Substitutions in a nanobody modelled against a COQ10 START domain protein

The target was a coenzyme Q-binding protein COQ10 START domain-containing protein from unclassified Gammaproteobacteria.

Target sequence: MEIHYKIYCTYSCNFNLYQRIYSVNYIDKSEDINVDISTIFTLINNVNGYKSFLPWCKNSTIISNIDNIIIGEIEISKNLINWKFKTSNSYIKDKTIKLELVDGPFSHLNGEWNFKKKDNFNTQVSLYLEYQFDNRIIEMSLKPIFSSIMNSILDSFISEAFRIKNDKQT

Starting nanobody, numbered sequentially along the chain: EVQLVESGGGLVQAGGSLGLSCSASGLTVSTSVMGWYRQAPGKQREFVARIMRTGSTSYADTVKGRFTISRDNAKNTVYLQMNSLKPEDTAVYYCSSPDENKPPYWGQGTLVTVSS

Folding the sequences together gives this model.
């Protein structure tokens, strides 16, 4: 659950305190996993595959993949609300995927996946993502859904990566 | 305790340049995600620029090509170089850094006024 970041003038207001409690929506998570770097990188970079294992993902499509830039579109369906957005994903194989907004109900969205090889069987996977919705009406409708998705998204990919790893061993 | 202190704001004519600094204490700039935001009177705070732990940068479309975020890890300082300034760039500029599972740290802000 998101902690309320805005404290209104029910307390003694201080410009420094007021500015400290203002925030943007963001995820900043890192995990060490017993999956090789190629498996987890390939899974996260394959936007087409998201719809097969992410329950909130109604559709996901790679629109183009040129010069290590993927334009992807993701359609979210949860709690009877359907909406979509597009990102530009600039990647370096087995190192980074940099995300920037192309289209959607955000005033901005940007982020970066980072992959660090610990050894041949172990990877550190990190996600930083930040976003802000276009206006308060959109925010009231979409923020609870999107925040829930973002808080769980790294774990969702890790679970699928282990499933893929286990399939290779059988 | 984390403190972020912005400096370098002021009055500048349209087409001019201005450099902002954010001096950090209580966190290490080289291992932190750092960013700049701005807020014009009566408007919502908006994203300007981000520098990731890796050094990768991102910019709002409205400033891309004109503004550059950078850092000096030895001075524990983040910079925003602003070129080709427009009256629309007039705002209070805030330095920020996320704090996991908490609101981000914010500086006090520095006012930039761009006159026509």
């Amino acid at each position: 659950m998101e902690i309320h970041y805005k404290i209104y003038c029910t307390y003694s207001c201080n410009f420094n305190l007021y500015q400290r409690i203002y925030s943007v929506n963001y995820i900043d998570k890192s995990e060490d996993i017993n999956v090789d770097i190629s498996t987890i990188f390939t899974l996260i970079n394959n936007v087409n595959g998201y719809k097969s294992f992410l329950p909130w993902c109604k559709n996901s499509t790679i629109i183009s993949n040129i010069d290590n830039i993927i334009i992807g579109e993701i359609e979210i369906s949860k709690n009877l609300i359907n909406w979509k957005f597009k990102t530009s994903n600039s990647y370096i194989k087995d190192k980074t995927i940099k995300l920037e907004l192309v289209d959607g109900p955000f005033s901005h969205l940007n982020g970066e996946w980072n992959f660090k090889k610990k050894d041949n069987f172990n990877t550190q996977v990190s996600l930083y993502l930040e976003y802000q919705f276009d206006n308060r009406i959109i925010e009231m409708s979409l923020k609870p859904i999107f925040s829930s998705i973002m808080n769980s998204i790294l774990d969702s990919f890790i679970s699928e990566a282990f499933r893929i790893k286990n399939d290779k061993q059988t | 305790e984390v403190q972020l202190v912005e400096s370098g704001g002021g009055l500048v004519q349209a087409g001019g340049s201005l450099g902002l600094s954010c001096s950090a204490s209580g966190l290490t700039v080289s291992t932190s995600v750092m960013g700049w935001y701005r807020q014009a009177p009566g408007k919502q705070r908006e994203f300007v620029a981000r520098i990731m732990r890796t050094g990768s940068t991102s910019y709002a479309d409205t400033v891309k090509g004109r503004f550059t975020i950078s850092r000096d890890n030895a001075k524990n300082t983040v910079y925003l170089q602003m070129n080709s300034l427009k009256p629309e760039d007039t705002a209070v500029y805030y330095c920020s850094s996320p704090d996991e599972n908490k609101p981000p740290y914010w500086g006090q802000g520095t006012l930039v006024t761009v006159s026509s």

All structures and binding outcomes were computed predictions, and none was measured experimentally.

Variant 1. Bearing the CDR3 substitution Asp99 to Gly, the binder was predicted to bind less strongly than the starting design, which remained the template (the best design so far). The backbone hydrogen bond from Asp99 to target Tyr26 disappeared and the pose shifted. Binder Arg45, Met52 and Thr54 also lost contacts with target Tyr22, Gly111 and Glu112, respectively. Glycine's flexibility may have loosened the loop in this setting.

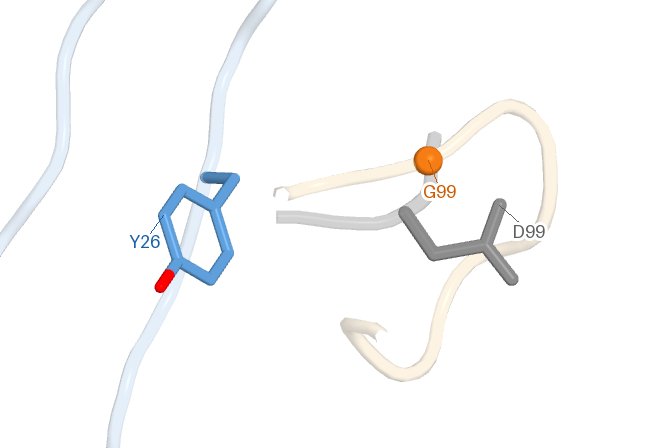
Asp99 to Gly beside target Tyr26, with the old side chain in gray, the new in orange and target residues in blue. Only one of the repeated predictions is pictured each time, with dashes for its possible hydrogen bonds; some don't hold up in repeat predictions, and the text doesn't count them.

Variant 2. After Lys102 to Gly in CDR3, modelled binding moved neither up nor down appreciably, and the template was retained. Glycine preserved the backbone hydrogen bond to target Tyr26, suggesting that the lysine side chain contributed little. Binder Arg45 and Trp106 stopped packing against target Tyr22, at no evident cost.

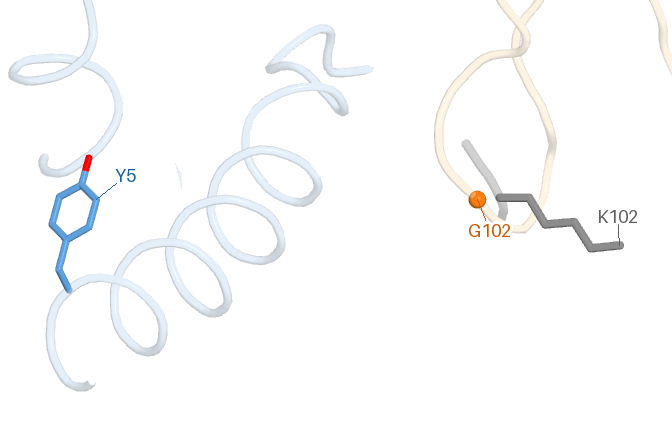
Lys102 to Gly, with target Tyr5.

Variant 3. The predicted effect of Arg53 to Phe with Ser58 to Ala, both in CDR2, was strongly negative. In the template, Arg53 formed a salt bridge with target Asp28 and Ser58 lay against target Asn110. The variant could not be placed reliably on the target. Losing the charge pair was a plausible cause, but the two substitutions were not tested separately.

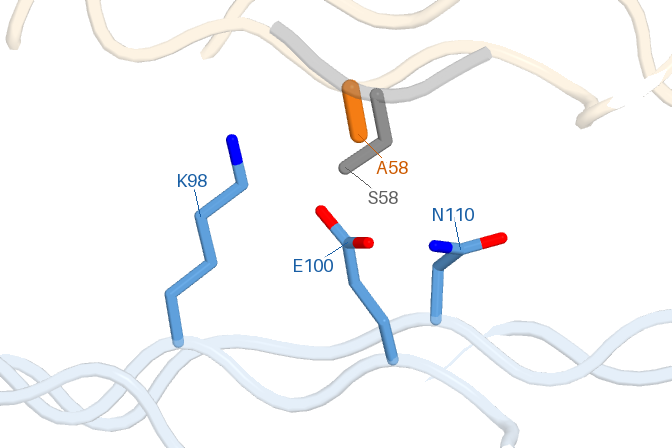
Ser58 to Ala, with target Lys98, Glu100 and Asn110.

Variant 4. According to the model, Pro103 to Met with Tyr105 to Asp in CDR3 severely impaired recognition of the target. Pro103 had only grazed target Arg20, Ile21, Ser23 and Tyr26, while Tyr105 had rested against target Arg20. No dependable complex emerged, although aspartate could in principle pair with arginine. Loss of either proline's rigidity or tyrosine's ring may have been responsible.

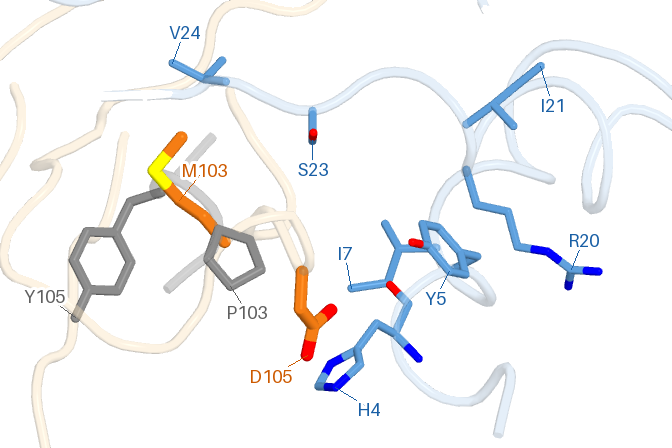
Pro103 to Met and Tyr105 to Asp, with target residues including Arg20, Ile21 and Ser23.

Variant 5. Given Ser56 to Thr in CDR2 and Pro98 to Val in CDR3, predicted binding dropped. Thr56 kept the hydrogen bond to target Glu112 and added packing against target Lys98, while Val98 touched target Tyr26 and Tyr128 as proline had. However, the pose shifted: binder Asp99 lost its backbone hydrogen bond to target Tyr26, and binder Glu100 gained one to target Asp28. This suggested a rearranged CDR3, though neither substitution could be singled out.

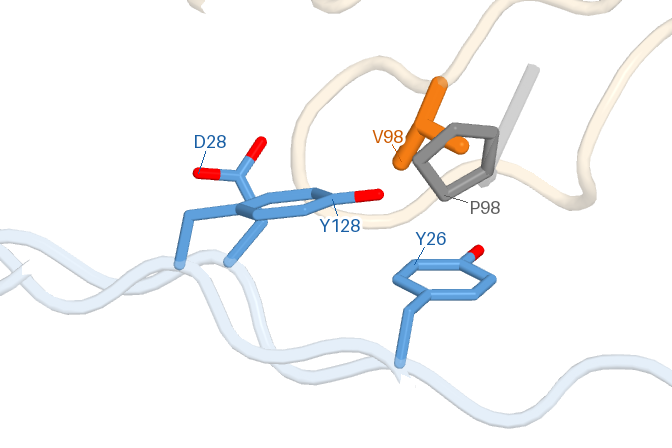
Pro98 to Val, with target Tyr26, Asp28 and Tyr128.

Variant 6. With Asp99 to Met and Tyr105 to Phe in CDR3, the computed interaction lost much of its strength against the template. The original residues had supplied a backbone hydrogen bond to target Tyr26 and packing against target Arg20. Both contacts seemed chemically possible with the replacements, so they did not explain why the binding position became uncertain.

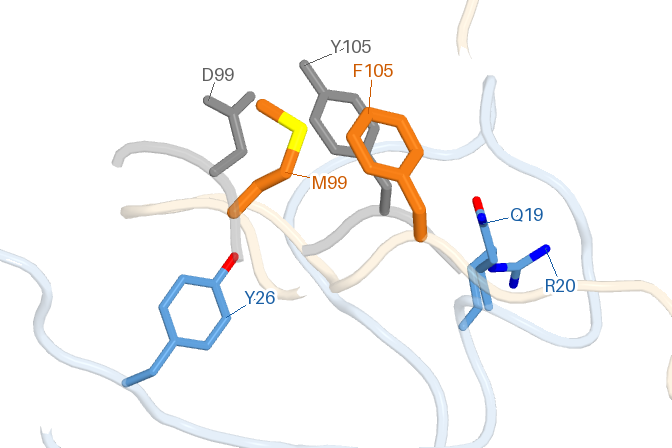
Asp99 to Met and Tyr105 to Phe, with target Gln19, Arg20 and Tyr26.

Variant 7. Carrying Met52 to Phe and Thr57 to Gln in CDR2, the binder was expected to bind more strongly, and it became the template. Phe52 retained methionine's contacts with target Gly111, Glu112 and Tyr128 and also reached target Lys98. Gln57 kept the backbone hydrogen bond to that lysine. In the shifted pose, binder Thr54 packed against target Glu112 and binder Ser58 gained a hydrogen bond to target Glu100. A flat ring plausibly covered these strands well, but the gain belonged to the pair.

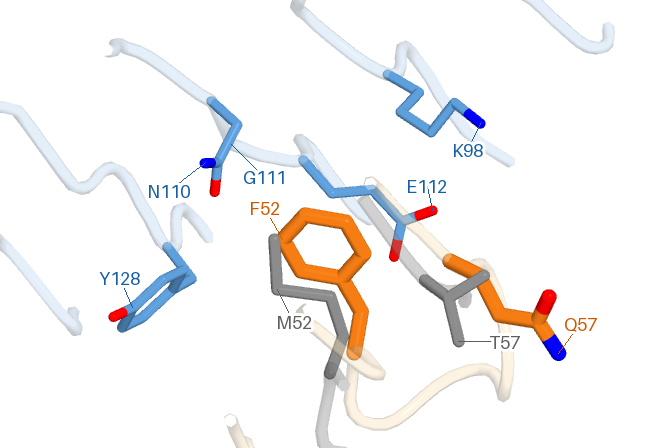
Met52 to Phe and Thr57 to Gln, with target Lys98, Asn110, Gly111, Glu112 and Tyr128.

Variant 8. Modelled binding after Arg53 to His and Thr54 to Arg in CDR2 moved sharply downward. Arg53 had paired with target Asp28, and Thr54 had hydrogen-bonded to target Glu112 while packing against it and Asn114. The variant had no well-defined placement. Histidine, shorter and mostly neutral, probably could not sustain the salt bridge, and arginine may have crowded position 54.

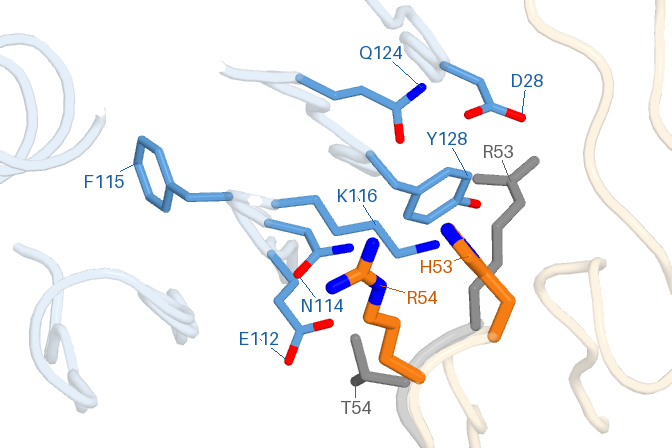
Arg53 to His and Thr54 to Arg laid onto the template's pose, with target residues including Asp28, Glu112 and Asn114.

Variant 9. The computed effect of Ser56 to Asp in CDR2 was heavily negative, and no reliable complex was obtained. Serine had formed a hydrogen bond with target Glu112. Aspartate would set a larger, negatively charged group beside that carboxylate, probably replacing attraction with repulsion.

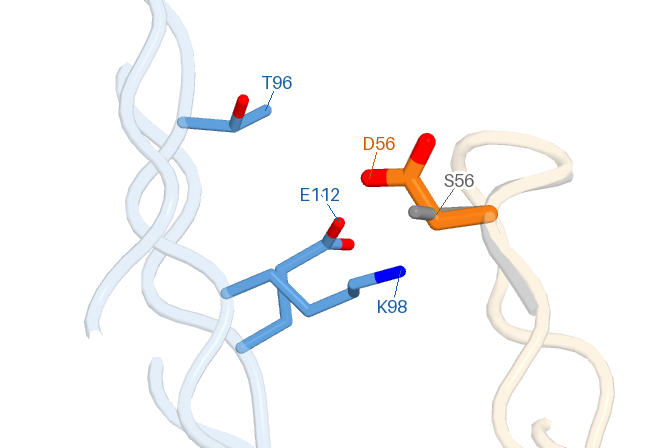
Ser56 to Asp laid onto the template's pose, with target Thr96, Lys98 and Glu112.

Variant 10. In the model, Pro104 to Phe in CDR3 enhanced recognition of the target, and the substitution was carried forward. Proline had packed against target Tyr26 alone, whereas phenylalanine contacted both Tyr26 and Val24. The larger ring probably buried more of this hydrophobic patch.

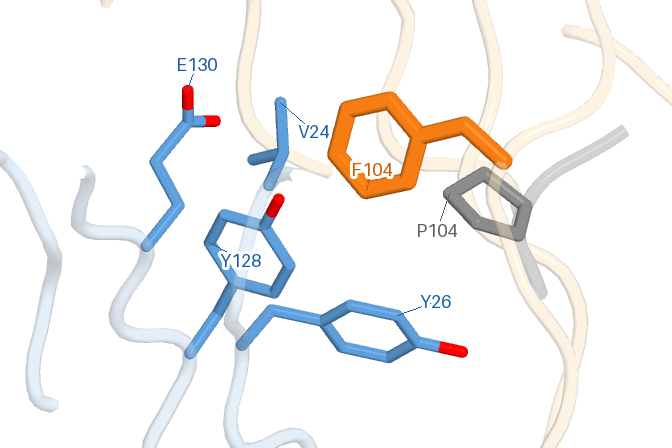
Pro104 to Phe, with target Val24, Tyr26, Tyr128 and Glu130.

Variant 11. With Phe52 to Asn and Ser58 to Asn in CDR2, predicted binding fell steeply. Phe52 had covered target Lys98, Gly111, Glu112 and Tyr128, while Ser58 had hydrogen-bonded to target Glu100 and touched target Asn110. The model could not settle on a complex. A small polar amide was unlikely to replace the ring's packing, although the change at 58 may also have contributed.

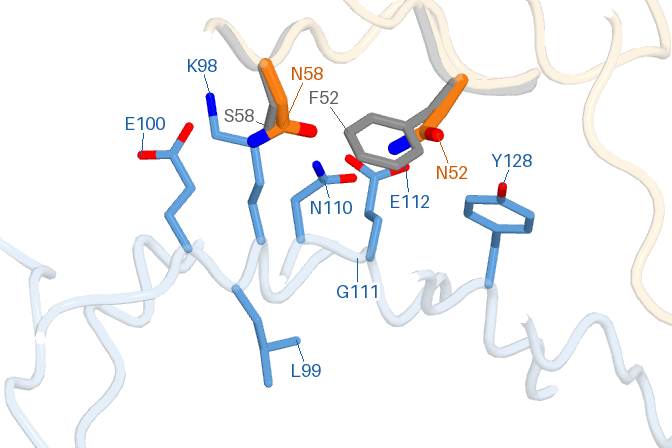
Phe52 to Asn and Ser58 to Asn laid onto the template's pose, with target residues including Lys98, Glu100, Asn110 and Tyr128.

Variant 12. The interaction modelled for Phe104 to Leu in CDR3 was far weaker than the template's. Phenylalanine had lain against target Val24 and Tyr26, but leucine yielded no trustworthy pose. Because proline had been tolerated here, shape appeared to matter more than hydrophobicity alone.

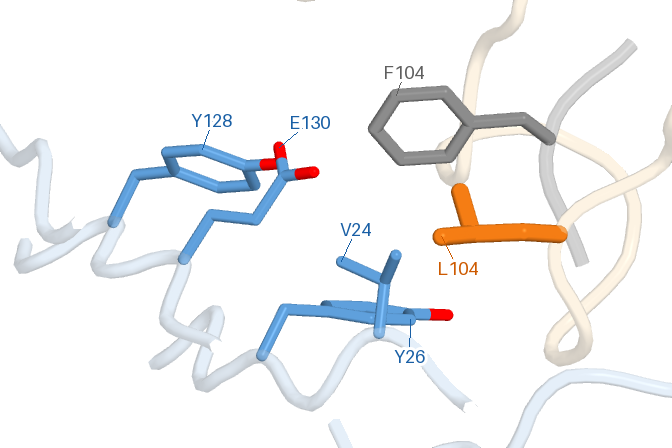
Phe104 to Leu, with target Val24, Tyr26, Tyr128 and Glu130.

Variant 13. Bearing Thr54 to Asn in CDR2, the binder was predicted to bind much less strongly. Asparagine kept the hydrogen bond to target Glu112 and added one to target Asn114, but lost threonine's packing against both. The pose shifted, and binder Phe52 lost contact with target Lys98. The extra hydrogen bond apparently did not compensate for the poorer fit.

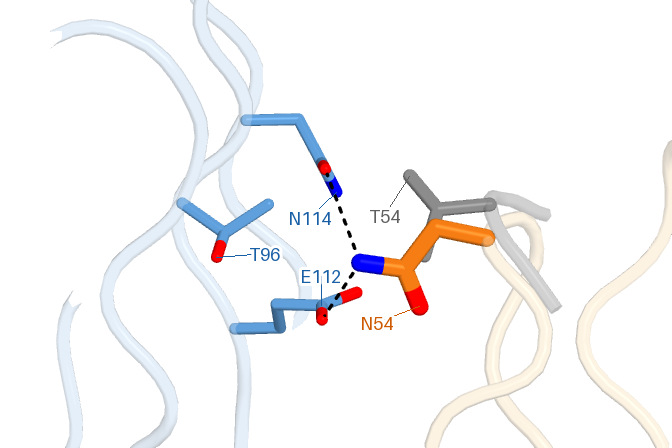
Thr54 to Asn, with target Thr96, Glu112 and Asn114.

Variant 14. After Ser56 to Tyr in CDR2, computed binding moved far downward. Tyrosine gave up the hydrogen bond to target Glu112 and instead leaned on target Lys98, which binder Phe52 no longer touched in the altered pose. The bulky ring may have displaced its neighbor.

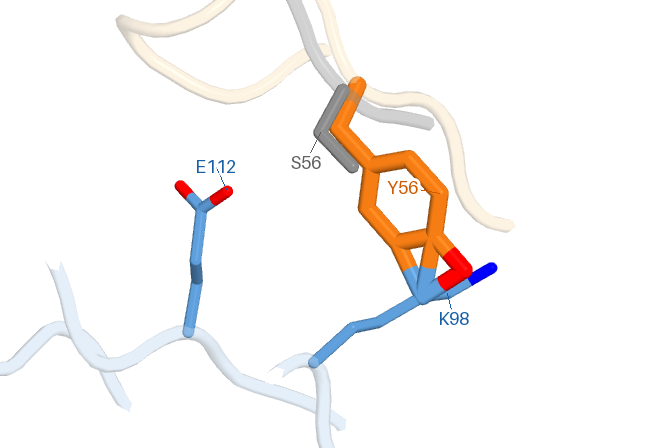
Ser56 to Tyr, with target Lys98 and Glu112.

Variant 15. The predicted effect of Asp99 to Gly in CDR3, now alongside Phe52, Gln57 and Phe104, was positive, and this variant became the template. Unlike in variant 1, glycine retained the backbone hydrogen bond to target Tyr26. The intervening substitutions may have steadied the loop enough to accommodate it. No new contact accounted for the gain.

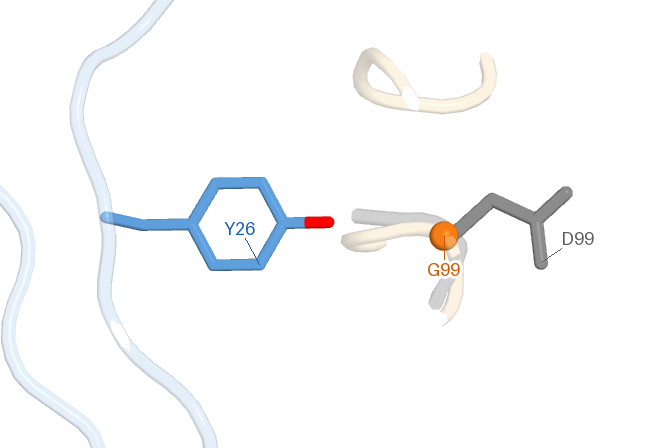
Asp99 to Gly, with target Tyr26.

Variant 16. According to the model, Phe52 to Leu in CDR2 impaired recognition of the target. Leucine kept contact with target Glu112 and Tyr128 but not with Lys98, Asn110 or Gly111. Binder Tyr37 and Thr54 lost packing against target Tyr22 and Glu112, respectively, and binder Ser58 lost its hydrogen bond to target Glu100. The broader ring thus appeared to support the surrounding interface as well.

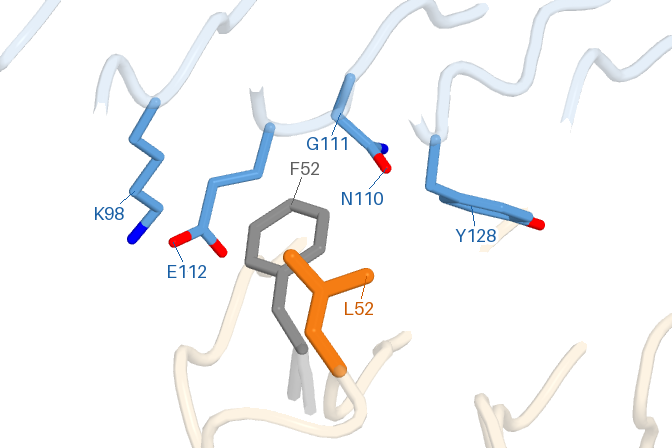
Phe52 to Leu, with target Lys98, Asn110, Gly111, Glu112 and Tyr128.

Variant 17. Given Ser56 to Asn in CDR2, predicted binding dropped markedly, leaving the placement uncertain. Serine had hydrogen-bonded to target Glu112. Asparagine is neutral and can also donate hydrogen bonds, so the result suggested that size and geometry mattered here beyond charge.

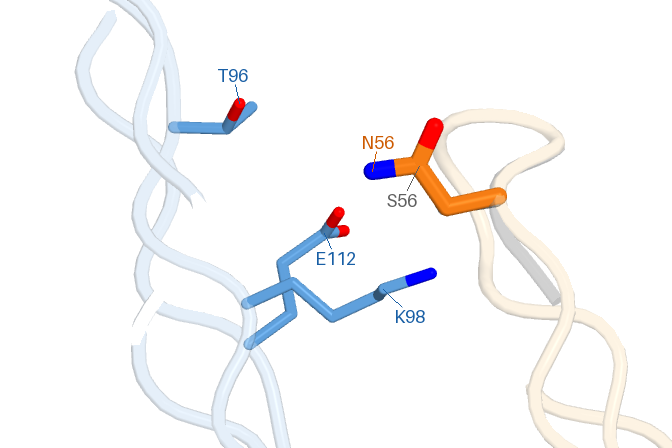
Ser56 to Asn laid onto the template's pose, with target Thr96, Lys98 and Glu112.

The best design overall was variant 15, which combined Met52 to Phe, Thr57 to Gln, Asp99 to Gly and Pro104 to Phe. It was predicted to bind far better than the starting nanobody, with a confidently modelled interface.

Final sequence: EVQLVESGGGLVQAGGSLGLSCSASGLTVSTSVMGWYRQAPGKQREFVARIFRTGSQSYADTVKGRFTISRDNAKNTVYLQMNSLKPEDTAVYYCSSPGENKPFYWGQGTLVTVSS

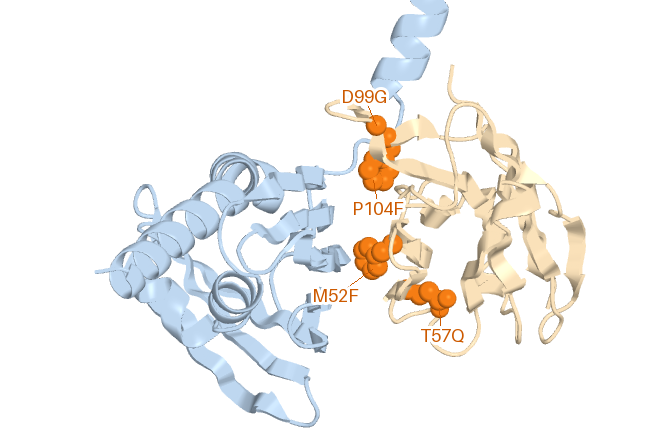
The final complex, with the target in pale blue, the binder in pale orange and side chains that differ from the start as orange spheres.

The predictions favored two aromatic anchors on the binder: Phe52 across target Lys98, Asn110, Gly111, Glu112 and Tyr128, and Phe104 against target Val24 and Tyr26. They also favored small hydroxyl side chains, Thr54 and Ser56, facing target Glu112. Binder Ser58 bonded to target Glu100, and binder Arg50 and Arg53 paired with target Glu130 and Asp28, although none of these three was varied alone. Framework Tyr37, Arg45, Phe47 and Trp106, also untested, together covered target Tyr22, Val24 and His108.

Binder positions 57, 99 and 102 contributed backbone hydrogen bonds, and glycine at 99 helped only in the template where its bond to target Tyr26 survived. The predictions argued against leucine at either anchor, asparagine at 54, and larger or acidic side chains at 56.